Q: The target is a DUF1937 domain-containing protein: MESITLGGVTVVMANRTYVYVAGPYMGQKRLHDFRDYEEIDRNISRAREAAAFLANSNVPYFCPHLNSAHFEVITPNVKPEYWYQMDIELLKPASAILLLGGWEDSKGTLKEIEVARELHIPVFYPEERDELVEWWKEGFF

The starting design is a 90-residue minibinder: SLSSQEIMDRLKELKKIAGDDPRKQYKLLIAAILALFQAGNDVSAAKKKLLELMKKDPDVARMYQKISDFFKKEGGNVAALLDFVKKEIS

This is the structural model for those sequences.
């Protein structure tokens, strides 16, 4: 990436991309090792509401929940690692991550936060979504 | 409207004008962040560093306010911003 260093700070010429929406997807397993598909659907609905909020604010987004909603049912031979690896590769170029409610209890989301921090991708908590939109549109402090 | 590459090229020329003067380089840093952001670049890492500098040095905070106020007044006009900063460092 082309860059310039001014006053000891490096500024990189790199395109702004999109907000990555991250939050729980799988419900907790029960005694019978069955997935709770009602909880999965509720998690997809929560992600859709956040994605709609971003779209209504003219903020581009990528939302894994919407990209592969309920695909675990219709792609039975696809390993969970495939989805995780694909989602991480789509997180890497993101300009920010927006967390959904319940993120604290999601191992997958916590891993995405770790990746975001390593890559210096700004992390916005669920209550900060208005701040994210302002940050995206203004560029001023 | 200037492209990201045209902005970068302009900033490199302005850096030559600023030389090793840290105060001139800080003014140019502010302009670089504002201009490249306006052109659609991800400047978040640099914005974070600038914020840290502003907390440590009130003069940098005053530079930011002056340059950002001009940029807002000009409606986010990048060419005007770069011309303004050229005068400030000349």
């Amino acid at each position: 990436m082309e860059s310039i260093t001014l006053g000891g700070v490096t500024v990189v010429m790199a395109n702004r991309t999109y907000v990555y929406v991250a939050g729980p997807y799988m419900g907790q397993k029960r005694l019978h090792d069955f997935r709770d598909y009602e909880e999965i659907d509720r998690n997809i609905s929560r992600a859709r509401e956040a994605a709609a909020f971003l779209a209504n604010s003219n903020v581009p987004y990528f939302c894994p929940h919407l990209n592969s909603a309920h695909f675990e049912v219709i792609t039975p031979n696809v390993k969970p690692e495939y989805w995780y690896q694909m989602d991480i590769e789509l997180l890497k170029p993101a300009s920010a991550i927006l967390l959904l409610g319940g993120w604290e209890d999601s191992k997958g989301t916590l891993k995405e936060i770790e990746v975001a921090r390593e890559l210096h991708i700004p992390v916005f908590y669920p209550e900060e979504r208005d701040e994210l939109v302002e940050w995206w549109k203004e560029g001023f402090f | 409207s200037l492209s990201s590459q045209e902005i970068m090229d302009r900033l490199k020329e302005l850096k030559k004008i600023a030389g090793d003067d840290p105060r001139k380089q800080y003014k140019l840093l502010i302009a670089a962040i504002l201009a490249l952001f306006q052109a659609g670049n991800d400047v978040s890492a640099a914005k974070k560093k600038l914020l840290e500098l502003m907390k440590k040095d009130p003069d940098v905070a005053r530079m930011y306010q002056k340059i950002s106020d001009f940029f807002k007044k000009e409606g986010g006009n990048v060419a005007a911003l770069l011309d303004f900063v050229k005068k400030e460092i000349s």

Where do they meet?

A: Binder helices 1 and 2 lie against the target's N-terminal strands, around I4, L6 and V9. The binder loop at 40–42 follows target A14 to R16, and helices 2 to 4 reach the target's C-terminal stretch, W135 to F141. All structures and binding outcomes here are computed predictions, not measurements.

Q: What does K47D do? That helix 3 lysine rests on target F141.

A: The candidate ranks higher, and the edit is kept. D47 hardly reaches F141, and binder L50 and M54 lose it, while binder F37 gains target W135 and binder N41 gains a backbone hydrogen bond to target R16. The benefit may come from this resettling.

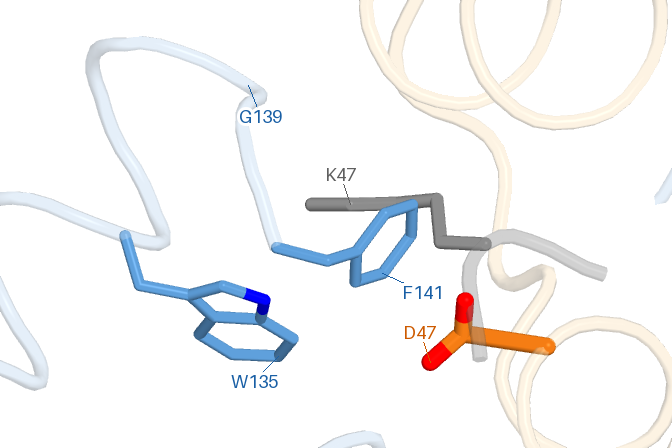
K47D, with the old side chain gray, the new one orange, and target W135, G139 and F141 blue. Each close-up shows one of several predicted models, with close polar atoms joined by dashes; the text follows the consensus of the predictions, so the two can differ.

Q: And N41Q? This loop asparagine touches target M13 and A14 and hydrogen-bonds to A14 and R16.

A: It is predicted to bind far worse. The pose shifts, and although Q41 keeps the A14 bond, both it and binder F37 lose target R16. In this setting, the longer side chain seems to unseat the loop.

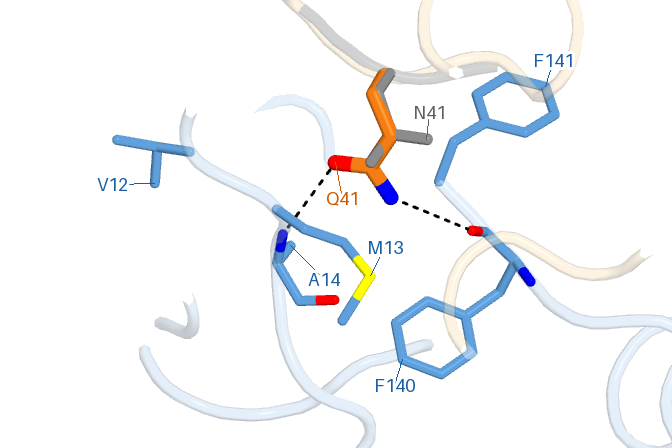
N41Q near target M13 and A14, with the old binder laid onto the new pose.

Q: What about M8K, L29H, Q38N and A46M together? M8 lies on target E2, S3, I4 and M13, L29 on target L6 and V9, and A46 on target V11; Q38 grazes target E138.

A: This candidate ranks far lower and has no reliable pose. Putting polar groups against hydrophobic strand residues is a plausible cause, but no single edit can be blamed.

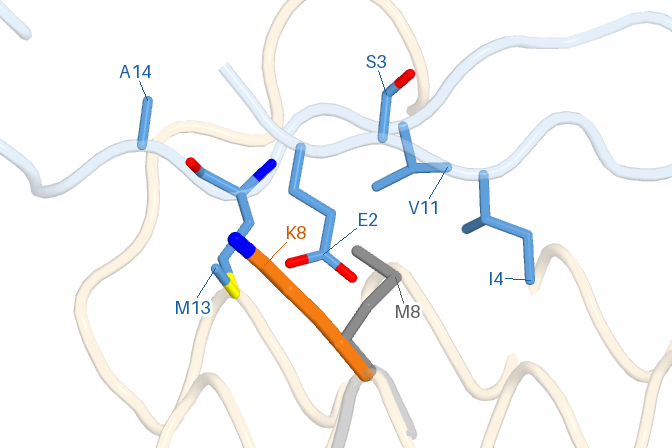
M8K laid onto the earlier pose, near target E2, I4 and M13.

Q: F71, in helix 4, has no steady target contact. How does F71W fare?

A: The modelled interaction gets weaker. W71 only brushes target E138, while binder F37 and N41 lose their backbone bonds to target R16. The added bulk may nudge the binder out of position.

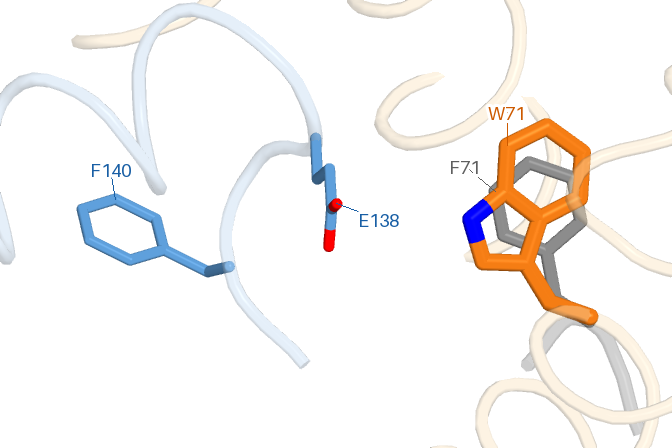
F71W beside target E138 and F140.

Q: Q25, in helix 2, hydrogen-bonds to the backbone of target G7. What happens with Q25M?

A: The edit is predicted to be severely damaging, and the pose becomes uncertain. Methionine cannot replace the amide's hydrogen bond, which may help locate this end of the helix.

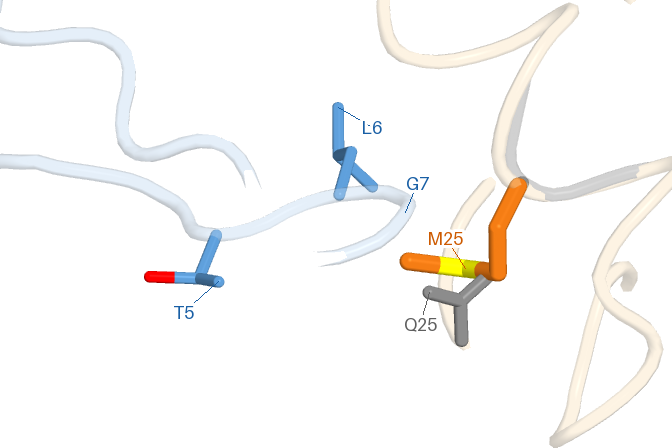
Q25M laid onto the earlier pose, near target T5, L6 and G7.

Q: And K49Y, where the helix 3 lysine leans on target V9?

A: It is predicted to be tolerated, ranking about level, and is not kept. Tyrosine also covers V9, suggesting that a ring can stand in for lysine's carbon chain, though binder N41 loses its bond to target R16.

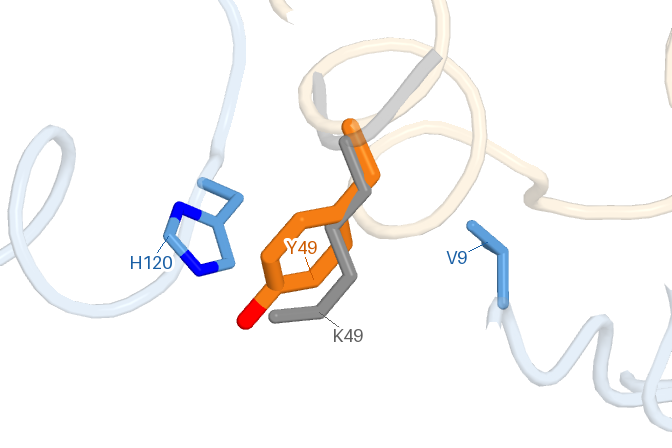
K49Y with target V9 and H120.

Q: F37, in helix 2, sits against target R16, W135, G139 and F141, with a backbone bond to R16. What does F37V do?

A: Predicted binding is far worse. V37 touches only target F140, and binder N41 loses its bonds to target A14 and R16. Valine is probably too short to span the space between R16 and W135.

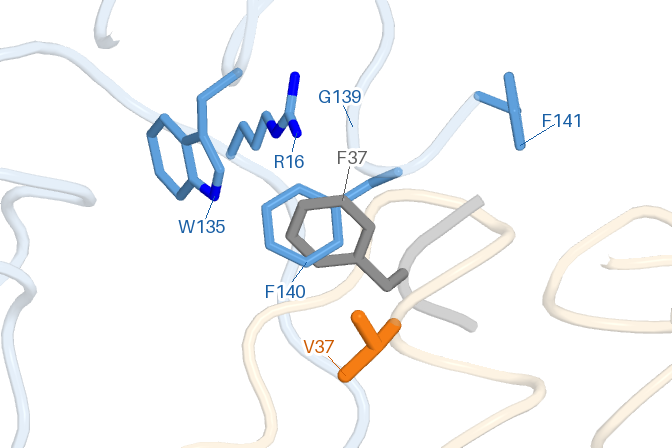
F37V among target R16, W135 and F140.

Q: Suppose F37K, N41F, D47K and E74S come together? F37 and N41 hold the contacts just described, D47 skims target F141, and E74 has no steady partner.

A: The candidate ranks far lower. K37 finds no lasting contact, F41 touches target M13 and A14 without hydrogen bonds, and K47 meets target F140. Binder G40 also loses its backbone bond to target R16. Disruption around the loop probably outweighs a new salt bridge from binder D42 to R16.

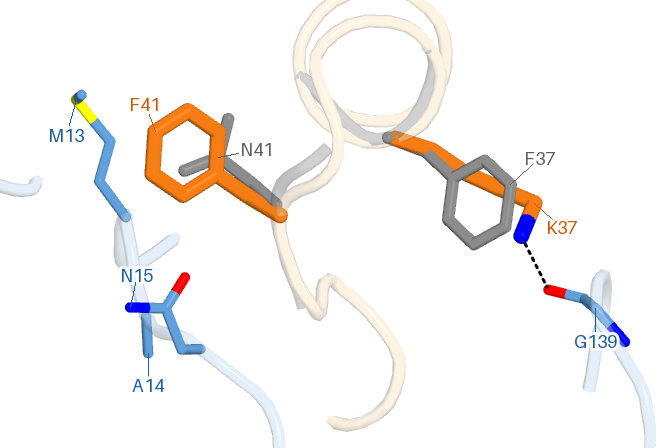
F37K and N41F near target M13, A14 and G139, with the old binder laid onto the new pose.

Q: How about D42P? This loop aspartate pairs backbones with target A14, touches target R16 and hydrogen-bonds to target S95.

A: The modelled interaction gets much weaker. P42 lies against target A14, N15 and R16 without those bonds, and binder F37 loses target R16 and W135. Proline lacks a backbone NH, which likely prevents the pairing.

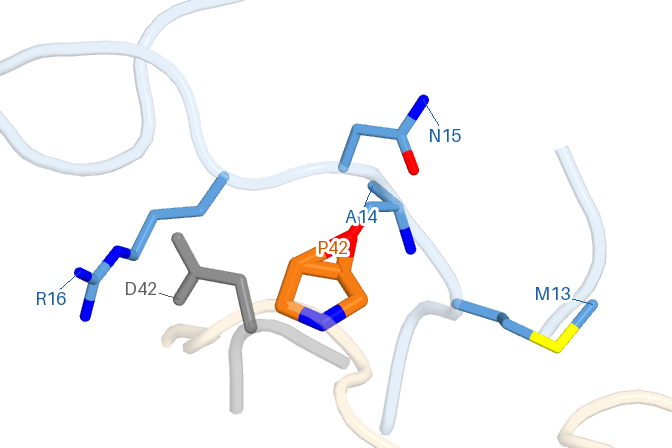
D42P near target A14, N15 and R16, with the old binder laid onto the new pose.

Q: What of F37H, D42N, A45V and D47Q? F37 spans target R16 and W135, D42 bonds to target A14 and S95, and A45 and D47 scarcely reach target H120 and F141, respectively.

A: This candidate is predicted to bind better and becomes the best design so far. H37 keeps a ring in place and adds hydrogen bonds to target R16 and the backbone of target W135, W136 and G139. Q47 bonds to W135 and the G139 backbone, N42 keeps the A14 pairing, and V45 still only grazes H120. Binder L50 and L51 settle on target F141. Satisfying the target's polar groups probably helps, though no edit is isolated.

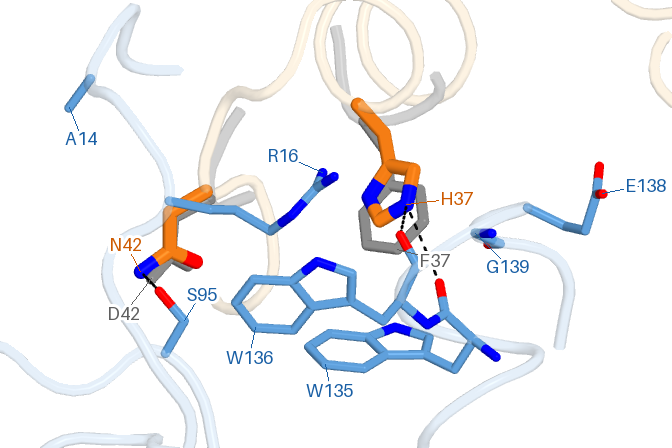
F37H and D42N with target A14, R16, W135 and W136.

Q: And Q25N, A46S and Q47F? Q25 bonds to target G7, A46 touches target V11, and Q47 has those new bonds and rests on target F141.

A: Together they rank lower. N25 falls short of its bond, S46 still touches V11, and F47 lies on target F140 and F141 without hydrogen bonding. Aromatic contact apparently does not repay the lost polar links.

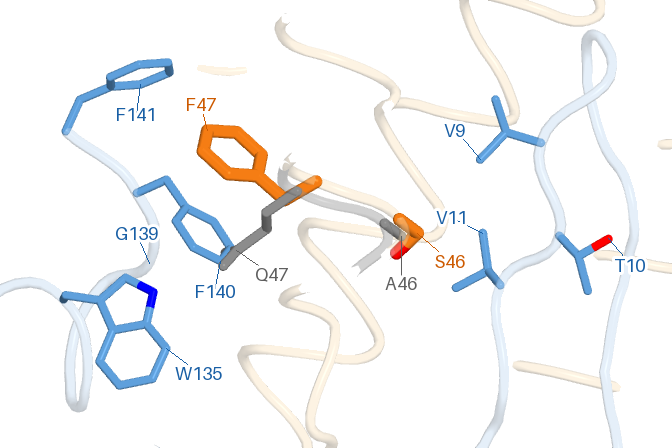
Q47F and A46S with target V11, W135, F140 and F141.

Q: What comes of Q38K, N41Q and V78A? Q38 brushes target K137 and E138, N41 bonds to target A14 and R16, and V78, in helix 5, has no steady contact.

A: The set is predicted to be advantageous and is carried forward. K38 forms a salt bridge with target E138, while Q41 keeps the loop's bonds and adds another to target N15. N41Q alone ranks far lower in the earlier background, so its effect depends on context. Perhaps binder H37 or K38 now steadies the pose enough to accommodate it.

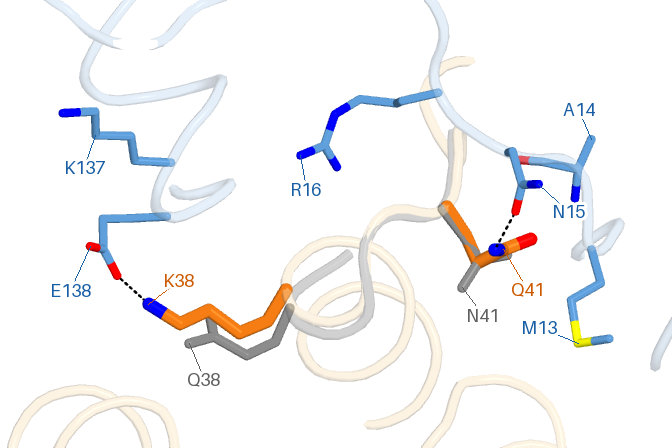
N41Q and Q38K with target A14, N15, R16 and E138.

Q: How do D21N, K48A, L51M and L53F fare? D21 is a loop residue without steady contact. In helix 3, K48 hydrogen-bonds to target H120, L51 touches target F141, and L53 skims target G7 and V9.

A: The modelled interaction gets stronger, making this the best design so far. F53 reaches V9, A48 sits against H120, and M51 stays on F141, joined by binder I33. Fuller hydrophobic contact may outweigh the bonds that binder H37 and Q47 lose to target G139.

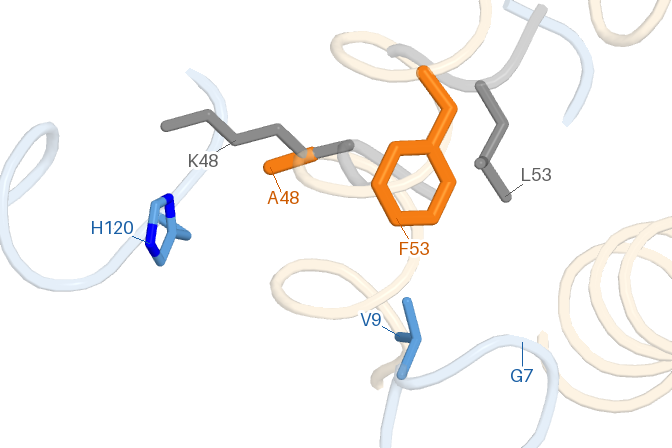
L53F and K48A with target G7, V9 and H120.

Q: Consider K15A, L29Y, K49E and K72M. K15 lies along target I4 and L6 and bonds to the target T5 backbone. L29 touches target L6 and V9, K49 target V9, and K72 target F140. What happens?

A: The candidate is predicted to bind worse. A15 barely reaches the strand, Y29 trades L6 for target V11, and E49 and M72 keep their partners. A looser hold around T5 and L6 is a likely cost.

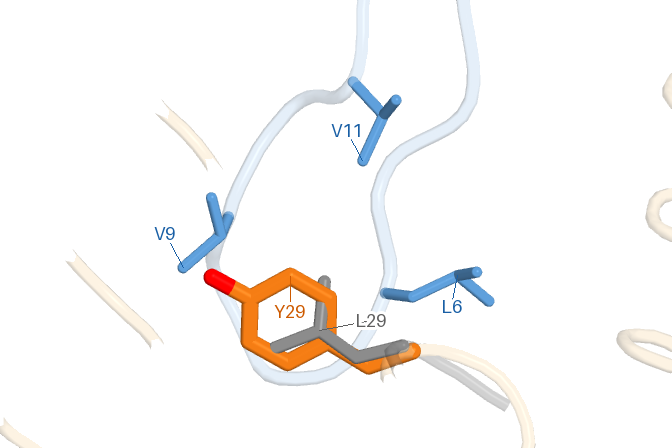
L29Y with target L6, V9 and V11.

Q: And Y26H, K38N, N42D and A48G? Y26 rests on target G7, K38 pairs with target E138, N42 now bonds to target S95 as well as A14, and A48 touches target H120.

A: That combination ranks lower. D42 preserves the bonds, but H26 hardly meets G7, and N38 and G48 lose their partners. Those losses seem the likelier cause, and glycine may also loosen helix 3.

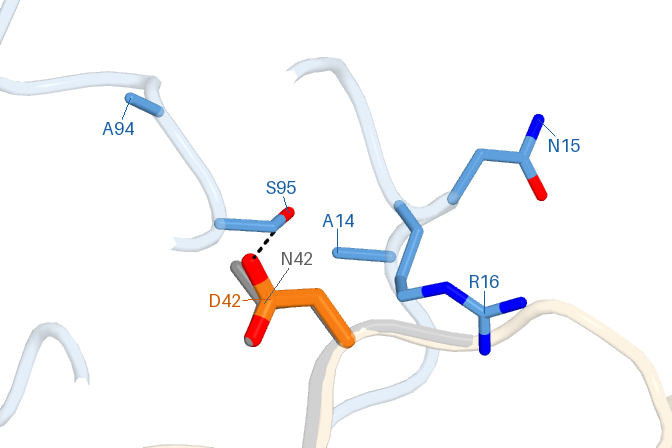
N42D with target A14, R16 and S95.

Q: What about L29F, L34Y, S44Q and Y64M? L29 covers target L6 and V9, and L34 target F140. S44 touches target P122 and bonds to the target H120 backbone, while Y64 touches target F141 and bonds to its backbone.

A: They are predicted to be heavily damaging. F29 adds target V11, Y34 moves to target G139 and F141, and Q44 bonds to the target L119 backbone instead. M64 loses contact, binder H37 loses target W136, and binder Q47 its bond to target W135. The larger side chains may displace the binder from the C-terminal stretch.

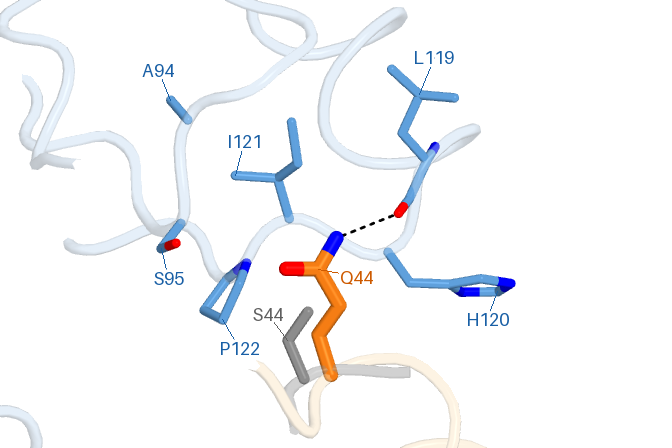
S44Q with target L119, H120, I121 and P122.

Q: How about L28V, S44L and K49A? L28 touches target L6, S44 holds target H120 and P122, and K49 meets target V9.

A: Predicted binding is much worse. V28 and A49 keep their partners, while L44 presses on target S95, P122 and W135 without the H120 bond. Binder Q41 loses its bond to target R16. Position 44 may need to stay small and polar, though neither replacement comes alone.

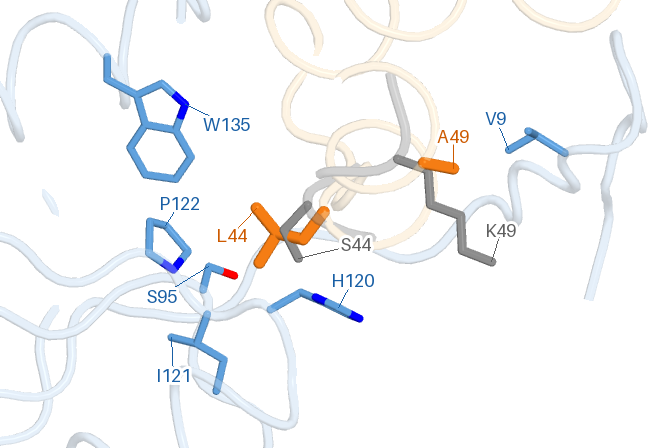
S44L and K49A with target V9, S95, P122 and W135.

Q: And G40A, V45I, A46T and F53N? G40 pairs backbones with target R16, V45 touches target H120, A46 grazes target V9 to V11, and F53 covers V9.

A: The candidate ranks far lower. A40 and N53 have no lasting contact, I45 now faces target V11, and T46 faces target H120. Binder H37 loses its backbone bond to R16. The loop may need glycine's flexibility, but the helix 3 edits could also explain the rearrangement.

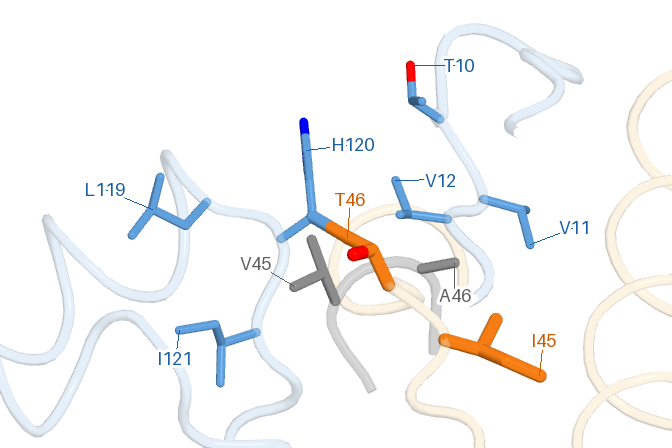
A46T and V45I near target V11 and H120, with the old binder laid onto the new pose.

Q: Which design is best overall?

A: It carries D21N, F37H, Q38K, N41Q, D42N, A45V, K47Q, K48A, L51M, L53F and V78A, and ranks far higher than the start, with a confidently predicted interface.

Its sequence is: SLSSQEIMDRLKELKKIAGDNPRKQYKLLIAAILALHKAGQNVSVAQAKLMEFMKKDPDVARMYQKISDFFKKEGGNAAALLDFVKKEIS

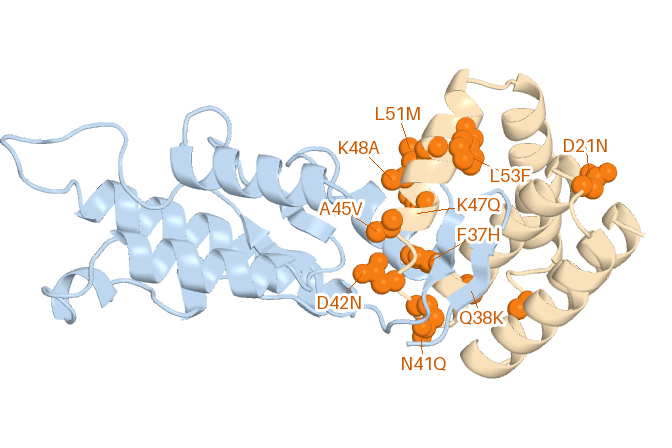
The final complex, with the target pale blue, the binder pale orange, and side chains that differ from the start as orange spheres.

Q: So what does this target want from a binder?

A: The predictions favor a binder loop that pairs backbones with target A14 and R16, with glycine at 40, an amide suited to its surroundings at 41, and asparagine or aspartate at 42. Nearby, they favor a ring at 37, especially one that can hydrogen-bond, and serine at 44 against target H120.

At the target's C-terminal stretch, they favor binder Q47 bonding to W135, binder K38 pairing with E138, and hydrophobic side chains at 33, 34, 50 and 51, plus tyrosine at 64, around F140 and F141. On the N-terminal strands, they favor nonpolar contact from binder positions 8, 28, 29 and 53, with binder K15 and Q25 long enough to hydrogen-bond to the backbone.

They disfavor proline at 42, valine at 37, methionine at 25 and tryptophan at 71. Bulk at 44 and polar replacements over the hydrophobic strands also look unfavorable, though that evidence, like much of the support for the retained residues, comes from grouped edits.